# Antibody variants against a Halobacteroidaceae nucleotidyltransferase domain protein

The starting design is an antibody Fv that sits with both VH and VL against its target, a polymerase beta nucleotidyltransferase domain-containing protein from Halobacteroidaceae.

Target sequence: MELKADKLITPDEISIVVNRLLTAYHPNTKSIYLFGSYAWGNPNEDSDLDIMVVLKEAQQNPHKRVVKGYKALRGIMTPTDLIVYTEEEYKKLLKDEFSLCNHIVKEGKKLYEC

Starting design: VH: QVQLQESGPGLVKPSETLSLTCTVSGFSSSDAVWHWVRQAPGKGLEWLGVILNNGIPKYNTPFTSRLTISVDTSKNQFSLKLSSVTAADTAVYYCARADGGYFSHWGQGTLVTVSS VL: EIVLTQSPDFQSVTPKEKVTITCRASQSVISSLHWYQQKPDQSPKLLIKHASKLQSGIPSRFSGSGSGTDFTLTINSLEAEDAATYYCQQDLVTPSTFGQGTKLEIK

Here is the predicted structure of the unmutated complex.
């Protein structure tokens, strides 16, 4: 076993990430989900935190939305991967039983909902 | 830490069934979503299908009548069967794990040649 | 089905130059576009996930950009080991699809 408990991302670190993202996207955040190994797998010291953010509406193109989130996470040590959808995109993706979005809603953890 | 290994016959006669097994180590086969991808010699990558962690498969449209993907959780294995093969099915076959929609882990690949 | 069209199909390049490879999707994939490197007789290797996020262990000379329908993989200061075929892949819509590939050779 290569995992050590003190090298995994902690609930407090997750809360810091969530709060940074809420501030960055305020007041546009509809929900935030945790997915990937920290939600449904066995994380190790190399595992990133996987986060999906759902925004109420499109205010920027998809690239700018994601960059905004990554900029908000500058300076903290928590390695984080972001996916950012609008509520409209999210609802369409949920109709696809095989989509990543569908898997996140079924197996992930909702960390925030407005 | 996740390792994938394809196995099966390297030569299959036309009209017969190609049968491959992917053996997974480092994770349980029930913990993730697993895919099959192939690559004909000198050609690009072609997605074949997926099996969800609930055991439900989805196949790429050209293969829906010929392809079967299944899982054996007791052996930590995924299987691919492609019936009625022709020379066009000659390819390197890969199994792959999708983390977050992208293929983070790939098997070594196994060449299957369809020839009389 | 979403068709991914890469450009160019082939490029012969000089070490230390900047290389750009494009991938155009037939409809928006938002940012669900990933890049792979494949060297001869090897499995594909993930380089870039979600359009712009560098995979752990990949050299920083690789970068990705774009969203919607137009995406770019950039290699700054090409090295000899970067001779390979590069593929884009979308996973927004099932079935997942790949671009036709871009082969880079070193002069």
């Amino acid at each position: 076993m290569e995992l050590k408990a003190d090298k995994l991302i902690t609930p407090d670190e997750i809360s810091i990430v969530v709060n940074r993202l809420l501030t960055a996207y305020h007041p546009n955040t509809k929900s935030i989900y945790l997915f990937g190994s920290y939600a449904w797998g066995n994380p190790n010291e190399d595992s990133d935190l996987d986060i999906m953010v759902v925004l109420k509406e499109a205010q920027q193109n998809p690239h700018k939305r994601v960059v905004k989130g990554y900029k908000a996470l500058r300076g903290i040590m928590t390695p984080t991967d972001l996916i950012v959808y609008t509520e409209e995109e999210y609802k369409k993706l949920l109709k696809d039983e095989f989509s990543l979005c569908n898997h996140i809603v079924k197996e992930g953890k909702k960390l925030y909902e407005c | 830490q996740v390792q994938l290994q394809e196995s099966g016959p390297g030569l299959v006669k036309p009209s017969e069934t190609l049968s491959l097994t992917c053996t997974v180590s480092g994770f349980s086969s029930s913990d993730a979503v697993w895919h099959w991808v192939r690559q004909a010699p000198g050609k690009g990558l072609e997605w074949l299908g997926v099996i969800l962690n609930n055991g439900i498969p989805k196949y790429n449209t050209p293969f829906t009548s010929r392809l079967t993907i299944s899982v054996d959780t007791s052996k930590n294995q995924f299987s691919l069967k492609l019936s009625s093969v022709t020379a066009a099915d000659t390819a390197v076959y890969y199994c792959a794990r999708a983390d977050g929609g992208y293929f983070s882990h790939w098997g070594q690949g196994t060449l299957v040649t369809v020839s009389s | 089905e979403i068709v991914l069209t890469q450009s160019p199909d082939f490029q012969s390049v000089t070490p230390k130059e900047k290389v750009t490879i494009t991938c155009r999707a037939s409809q928006s994939v938002i940012s669900s576009l990933h890049w792979y490197q494949q060297k001869p007789d090897q499995s594909p290797k993930l380089l870039i996930k979600h359009a712009s996020k560098l995979q752990s262990g990949i050299p920083s000379r690789f970068s990705g950009s774009g969203s919607g329908t137009d995406f770019t993989l950039t290699i700054n200061s090409l090295e000899a080991e970067d001779a390979a075929t590069y593929y884009c892949q979308q996973d927004l819509v099932t079935p997942s699809t790949f671009g036709q590939g871009t082969k880079l050779e070193i002069k």

Numbering is sequential along each chain. VH Val50, Leu52 and Lys58 in CDR-H2 gather around Phe98 on a target loop. VL Ile30 rests against target Pro62, Tyr85 and Glu89, while VL Lys49 and Lys53 meet an acidic patch around target Asp81. All structures and outcomes here are computed predictions, with no binding measured.

1. VH V50F enlarges a valine that lies against target Phe98. The variant underperforms the start in silico. No reliable pose emerges, so crowding between the two rings is only a guess.

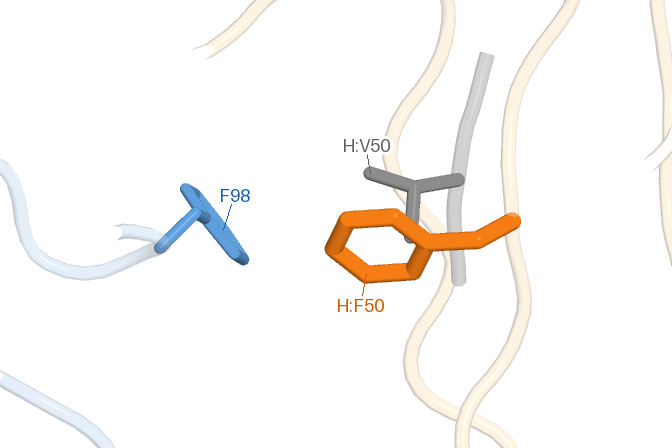
VH V50F by target Phe98, with the old side chain gray, the new one orange and target residues blue. Here and below, any dashes link polar atoms that lie close in one sampled model; the text counts only contacts that most of the models share.

2. VH I56A trims a CDR-H2 isoleucine that grazes target Glu97 and Phe98. Predicted affinity is higher, and this becomes the running best. Ala56 packs against Phe98, although VL Ser32 loses its hydrogen bond to target Tyr85. The smaller side chain probably lets the loop settle closer to the ring.

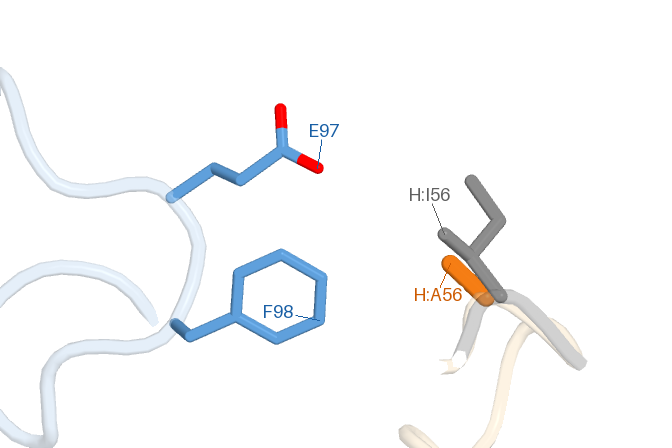
VH I56A with target Glu97 and Phe98.

3. VH V33N puts an amide in place of a CDR-H1 valine resting on target His103. The variant is predicted to bind much more weakly. Its placement is uncertain, but burying a polar group without hydrogen-bond partners could be the cost.

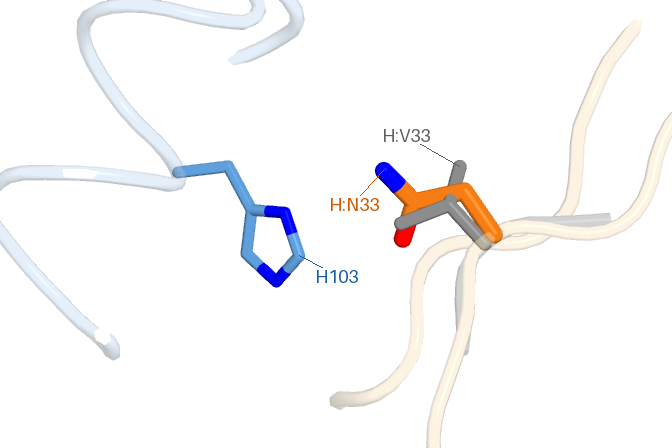
VH V33N, overlaid on the earlier pose, with target His103.

4. VH L52E gives a negative charge to a position that leans on target Phe98. Predicted affinity is far lower. There is no dependable pose, though a carboxylate would plausibly pay heavily to shed water beside a phenyl ring.

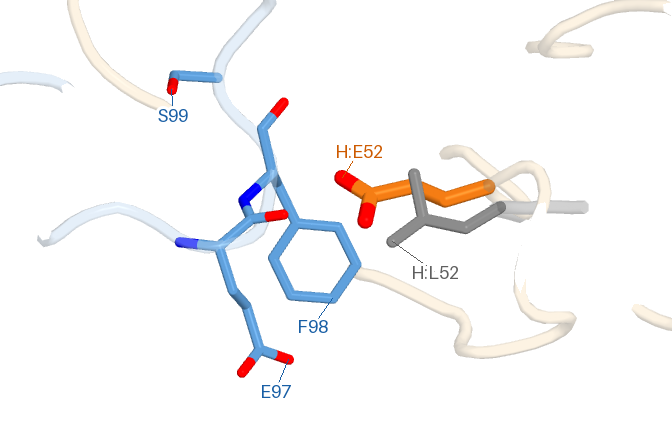
VH L52E, overlaid on the earlier pose, with target Glu97, Phe98 and Ser99.

5. VL K49R changes a framework lysine that forms salt bridges with target Asp48 and Asp81. It underperforms badly in silico and cannot be placed with confidence. Since arginine keeps the charge, its broader guanidinium group may simply fit poorly.

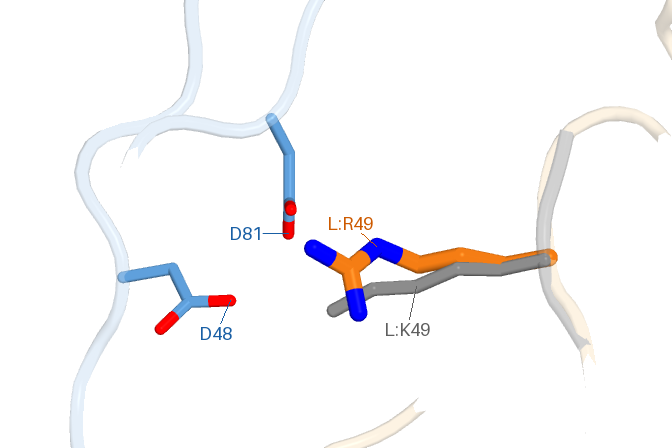
VL K49R, overlaid on the earlier pose, with target Asp48 and Asp81.

6. VH L52Q replaces the leucine on target Phe98 with a neutral amide. Predicted binding is much weaker, and the pose is unresolved. Taken with the glutamate result, this suggests that losing hydrophobic surface is costly regardless of charge.

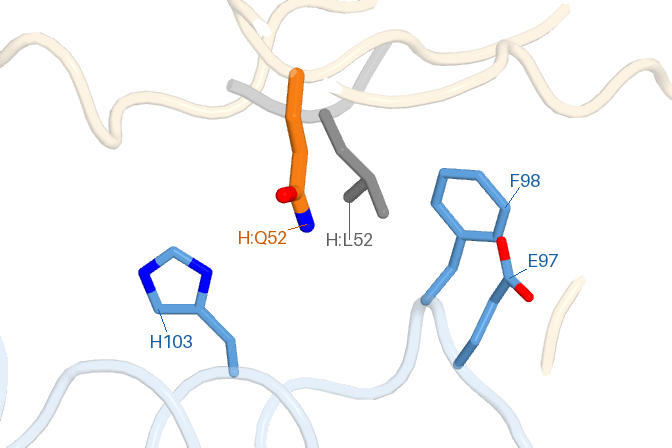
VH L52Q with target Glu97, Phe98 and His103.

7. VL K49N shortens and neutralizes the side chain bridging target Asp48 and Asp81. Predicted affinity is lower. The Fv adopts a different pose, in which Asn49 has no lasting target contact. Both substitutions at this position fit a need for lysine's shape as well as its charge.

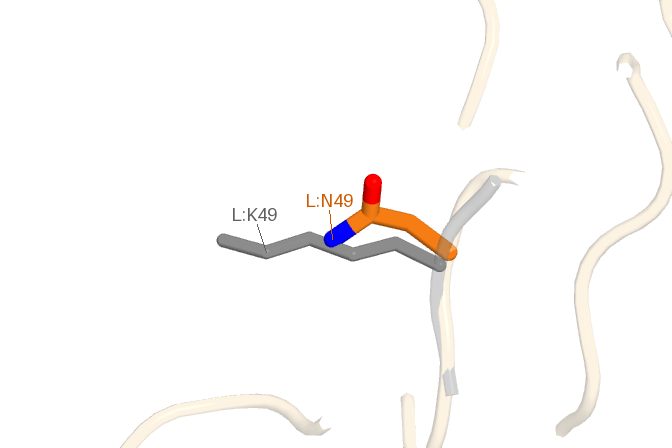
VL K49N, with the old binder overlaid on the new pose and no target residue near enough to draw.

8. VL I30F/S31G/D91G alters two loops. Ile30 contacts target Pro62, Tyr85 and Glu89, Ser31 brushes target Pro62 and His63, and Asp91 just reaches target Leu100. The variant underperforms by a wide margin in silico, without a trustworthy pose. The bulky ring or the flexibility of two glycines could be responsible.

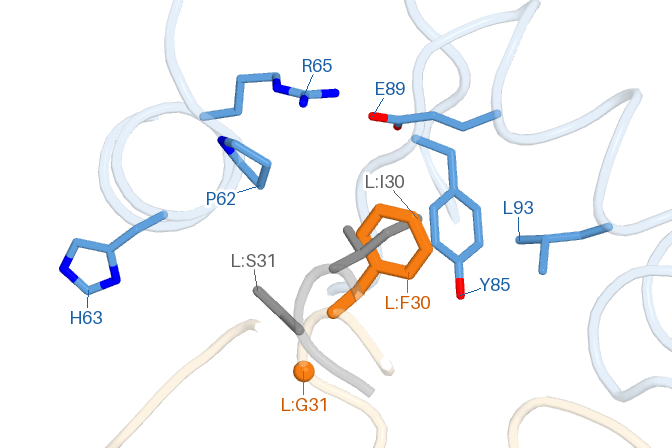
VL I30F/S31G with target residues including Pro62, His63, Tyr85 and Glu89.

9. VL K49R/L92M/T94N changes the lysine at the acidic patch and two CDR-L3 residues. Leu92 lies on target Tyr85 and Leu93, and Thr94 touches target Phe98 and hydrogen-bonds to target Asp96. Predicted affinity is much lower, with no clear binding mode. K49R alone did similar harm, so we learn little about the other two mutations.

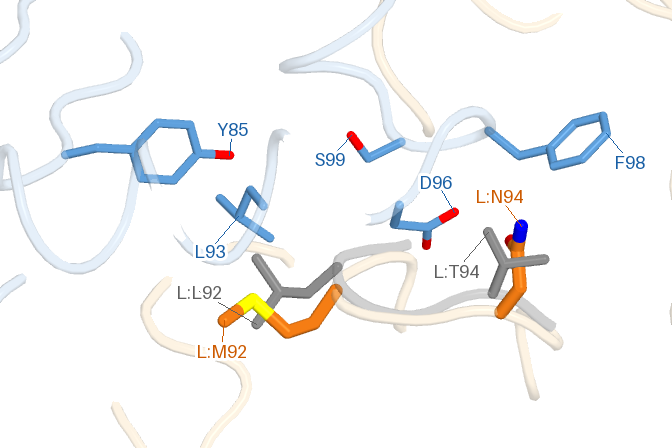
VL L92M/T94N, overlaid on the earlier pose, near target Tyr85, Leu93, Asp96 and Phe98.

10. VH P57T replaces a CDR-H2 proline in marginal contact with target Phe98. The variant is predicted to bind far more tightly and becomes the running best, retaining I56A. Thr57 is just as peripheral, but the VH Asp31 backbone gains a hydrogen bond to target His103, while VL Thr94 loses its bond to target Asp96. Local contacts do not explain the gain; releasing proline's backbone constraint may let VH seat better.

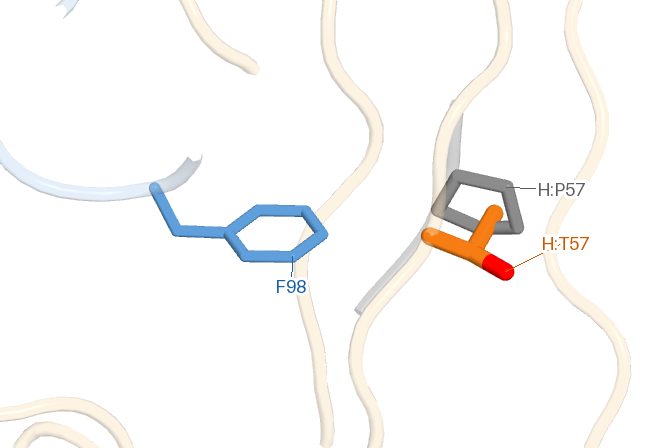
VH P57T with target Phe98.

11. VH A56W puts an indole where alanine meets target Phe98. Predicted affinity falls sharply. Trp56 contacts target Glu97 and Phe98, but VH Val50 comes off Phe98 and VH Asp31 loses its bond to target His103. Bulk here seems to prop the interface open, consistent with alanine also beating isoleucine.

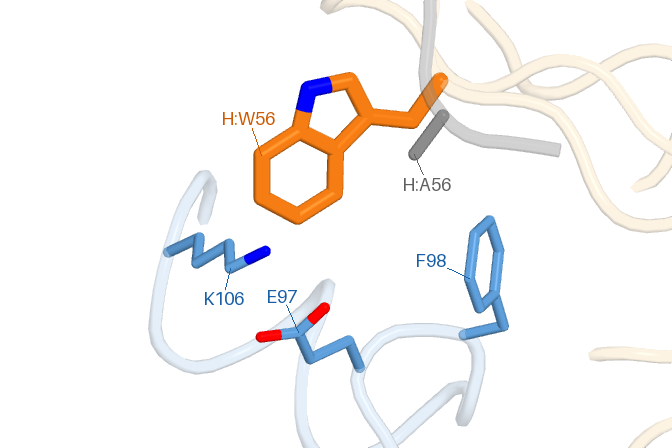
VH A56W with target Glu97, Phe98 and Lys106.

12. VH S29R lengthens a CDR-H1 residue that hydrogen-bonds to the backbone of target Trp40. Predicted affinity is essentially unchanged, and the running best keeps serine. Arg29 lies along target Trp40 and Gly41, apparently trading the bond for packing of similar worth.

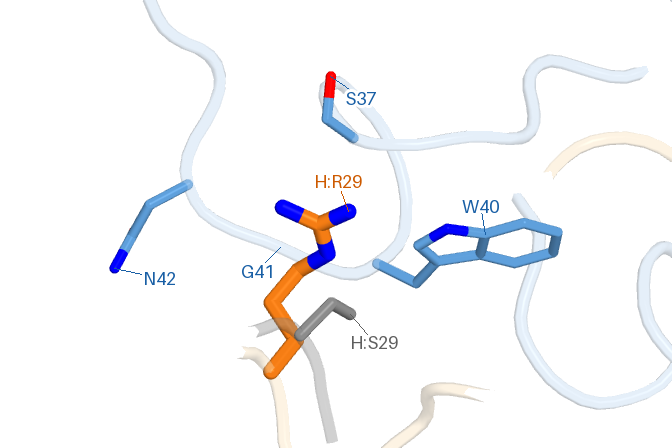
VH S29R with target Ser37, Trp40, Gly41 and Asn42.

13. VL D91P replaces the CDR-L3 aspartate that skims target Leu100. The variant is predicted to bind more weakly. Pro91 makes no persistent target contact. So small a contact change explains little, and proline may instead distort the loop.

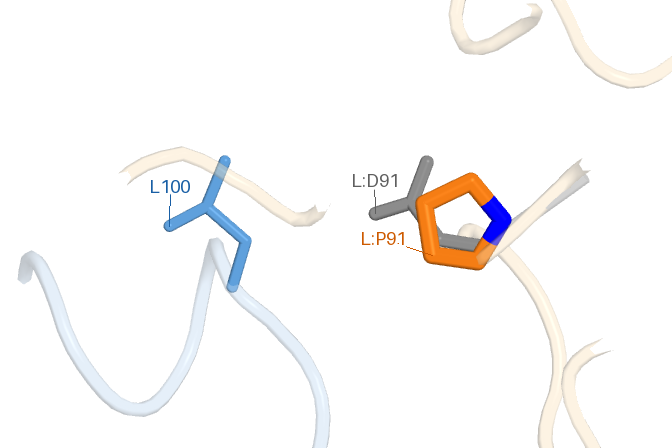
VL D91P with target Leu100.

14. VL I30V takes one carbon from the side chain against target Pro62, Tyr85 and Glu89. It underperforms in silico. Valine keeps all three partners, and VL regains hydrogen bonds to target Tyr85 and Asp96, yet VH Asp31 loses its bond to target His103. The Fv may rock toward VL at the expense of VH.

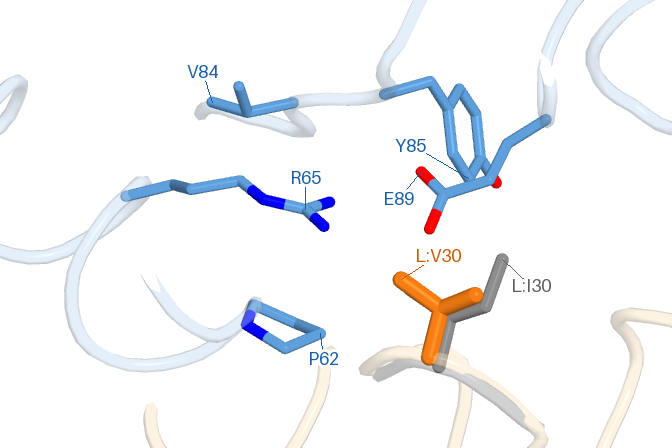
VL I30V with target residues including Pro62, Tyr85 and Glu89.

15. VH G100I adds a branched side chain where CDR-H3 lightly touches target Phe35 and Leu100. Predicted affinity is lower. Ile100 packs against target Phe35 and Trp40, and hydrogen bonds to target His103 and Asp96 appear elsewhere. These gains cannot account for the result; perhaps the loop needs glycine's backbone freedom.

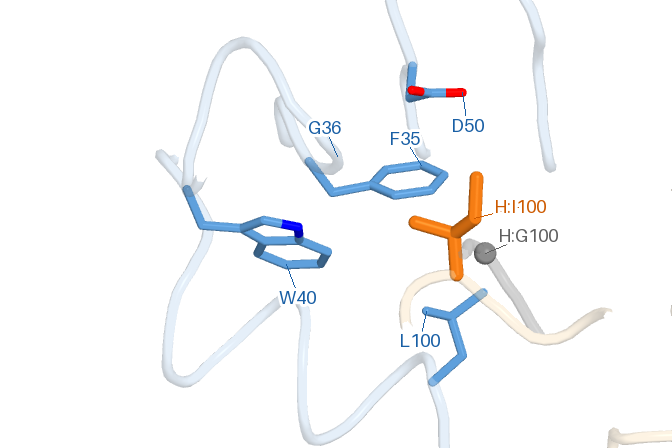
VH G100I with target residues including Phe35, Trp40 and Leu100.

16. VH L52N/T57M comes with VL H50Y. In the running best, VH Leu52 covers target Glu97 and Phe98, VH Thr57 grazes that ring, and VL His50 rests on target Ile83. Predicted binding is far weaker. Met57 and Tyr50 keep their predecessors' contacts, but Asn52 hardly reaches Phe98, and VL Ser67 slips off target Pro62. The earlier polar substitutions make L52N the likeliest cause, though it is not isolated.

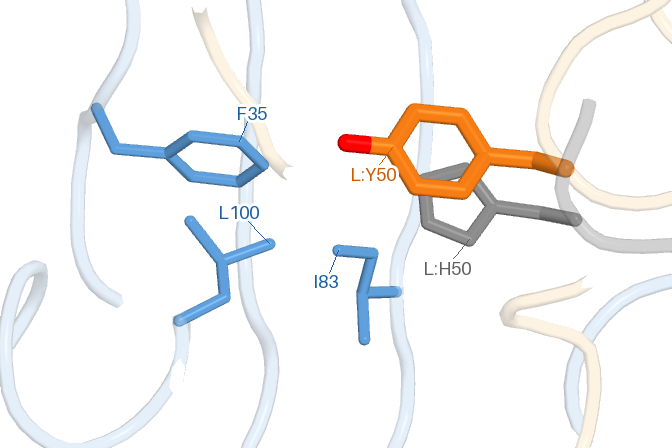
VL H50Y with target Phe35, Ile83 and Leu100.

17. VH N53Y/T57I/A98S changes an asparagine hydrogen-bonded to target Glu107, the threonine bordering target Phe98, and a CDR-H3 alanine with no stable target contact. The variant outperforms the running best in silico and takes its place. Tyr53 packs against target His103 and Glu107, while Ile57 stays peripheral and Ser98 gains no contact. A ring laid along this helix may offer more than the hydrogen bond did, but the credit belongs to the set.

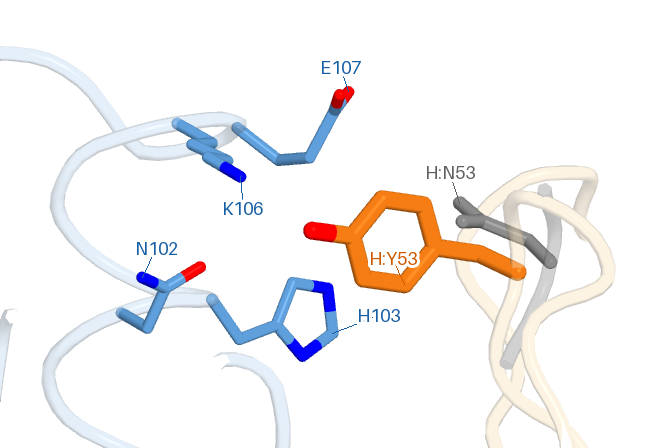
VH N53Y with target Asn102, His103, Lys106 and Glu107.

18. VH Y53N/I57T reverts the tyrosine on target His103 and Glu107 and the isoleucine near target Phe98, while VL S31L enlarges a serine brushing target Pro62 and His63. Predicted affinity is lower, so the running best stands. Leu31 packs against target Pro62, His63 and Val66, but Asn53 finds no steady partner. VH Leu52 also leaves target Glu97, and VL Ser67 loses its bond to the target His63 backbone. This fits a useful role for Tyr53, although the other mutations may contribute.

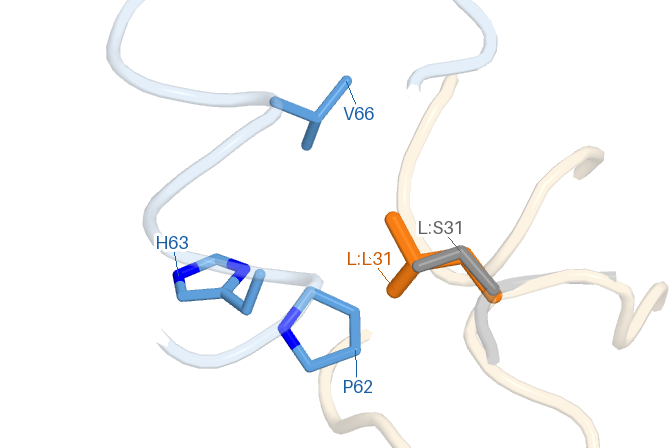
VL S31L with target Pro62, His63 and Val66.

The overall best is variant 17, which carries VH N53Y/I56A/P57I/A98S relative to the start and leaves VL unchanged. It is predicted to bind far more tightly than the start, with a confidently modelled interface.

Final design: VH: QVQLQESGPGLVKPSETLSLTCTVSGFSSSDAVWHWVRQAPGKGLEWLGVILYNGAIKYNTPFTSRLTISVDTSKNQFSLKLSSVTAADTAVYYCARSDGGYFSHWGQGTLVTVSS VL: EIVLTQSPDFQSVTPKEKVTITCRASQSVISSLHWYQQKPDQSPKLLIKHASKLQSGIPSRFSGSGSGTDFTLTINSLEAEDAATYYCQQDLVTPSTFGQGTKLEIK

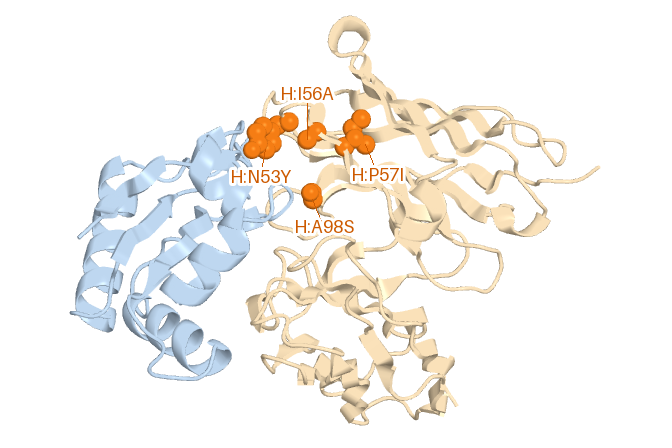
The final complex, with the target pale blue, the binder pale orange and side chains that differ from the start as orange spheres.

The predictions favor a snug, nonpolar surround for target Phe98: valine at VH 50, leucine at VH 52 and a small alanine at VH 56, alongside VH Lys58. At VH 57 they prefer threonine to proline, and isoleucine serves in the best combination. The target helix bearing His103 and Glu107 appears to want nonpolar VH Val33, a backbone hydrogen bond from VH Asp31 and probably an aromatic ring at VH 53.

In VL, the predictions favor lysine specifically at 49, facing target Asp48 and Asp81, and isoleucine at 30, against target Pro62, Tyr85 and Glu89. VL His50, Lys53, Ser67 and Leu92 also contact the target, though none was tested alone. The things to avoid are polar side chains at VH 33 and 52, large rings at VH 50 and 56, isoleucine in place of VH Gly100, and proline at VL 91. Added contacts are a poor guide on their own, especially when they disturb the fit around target Phe98 and His103.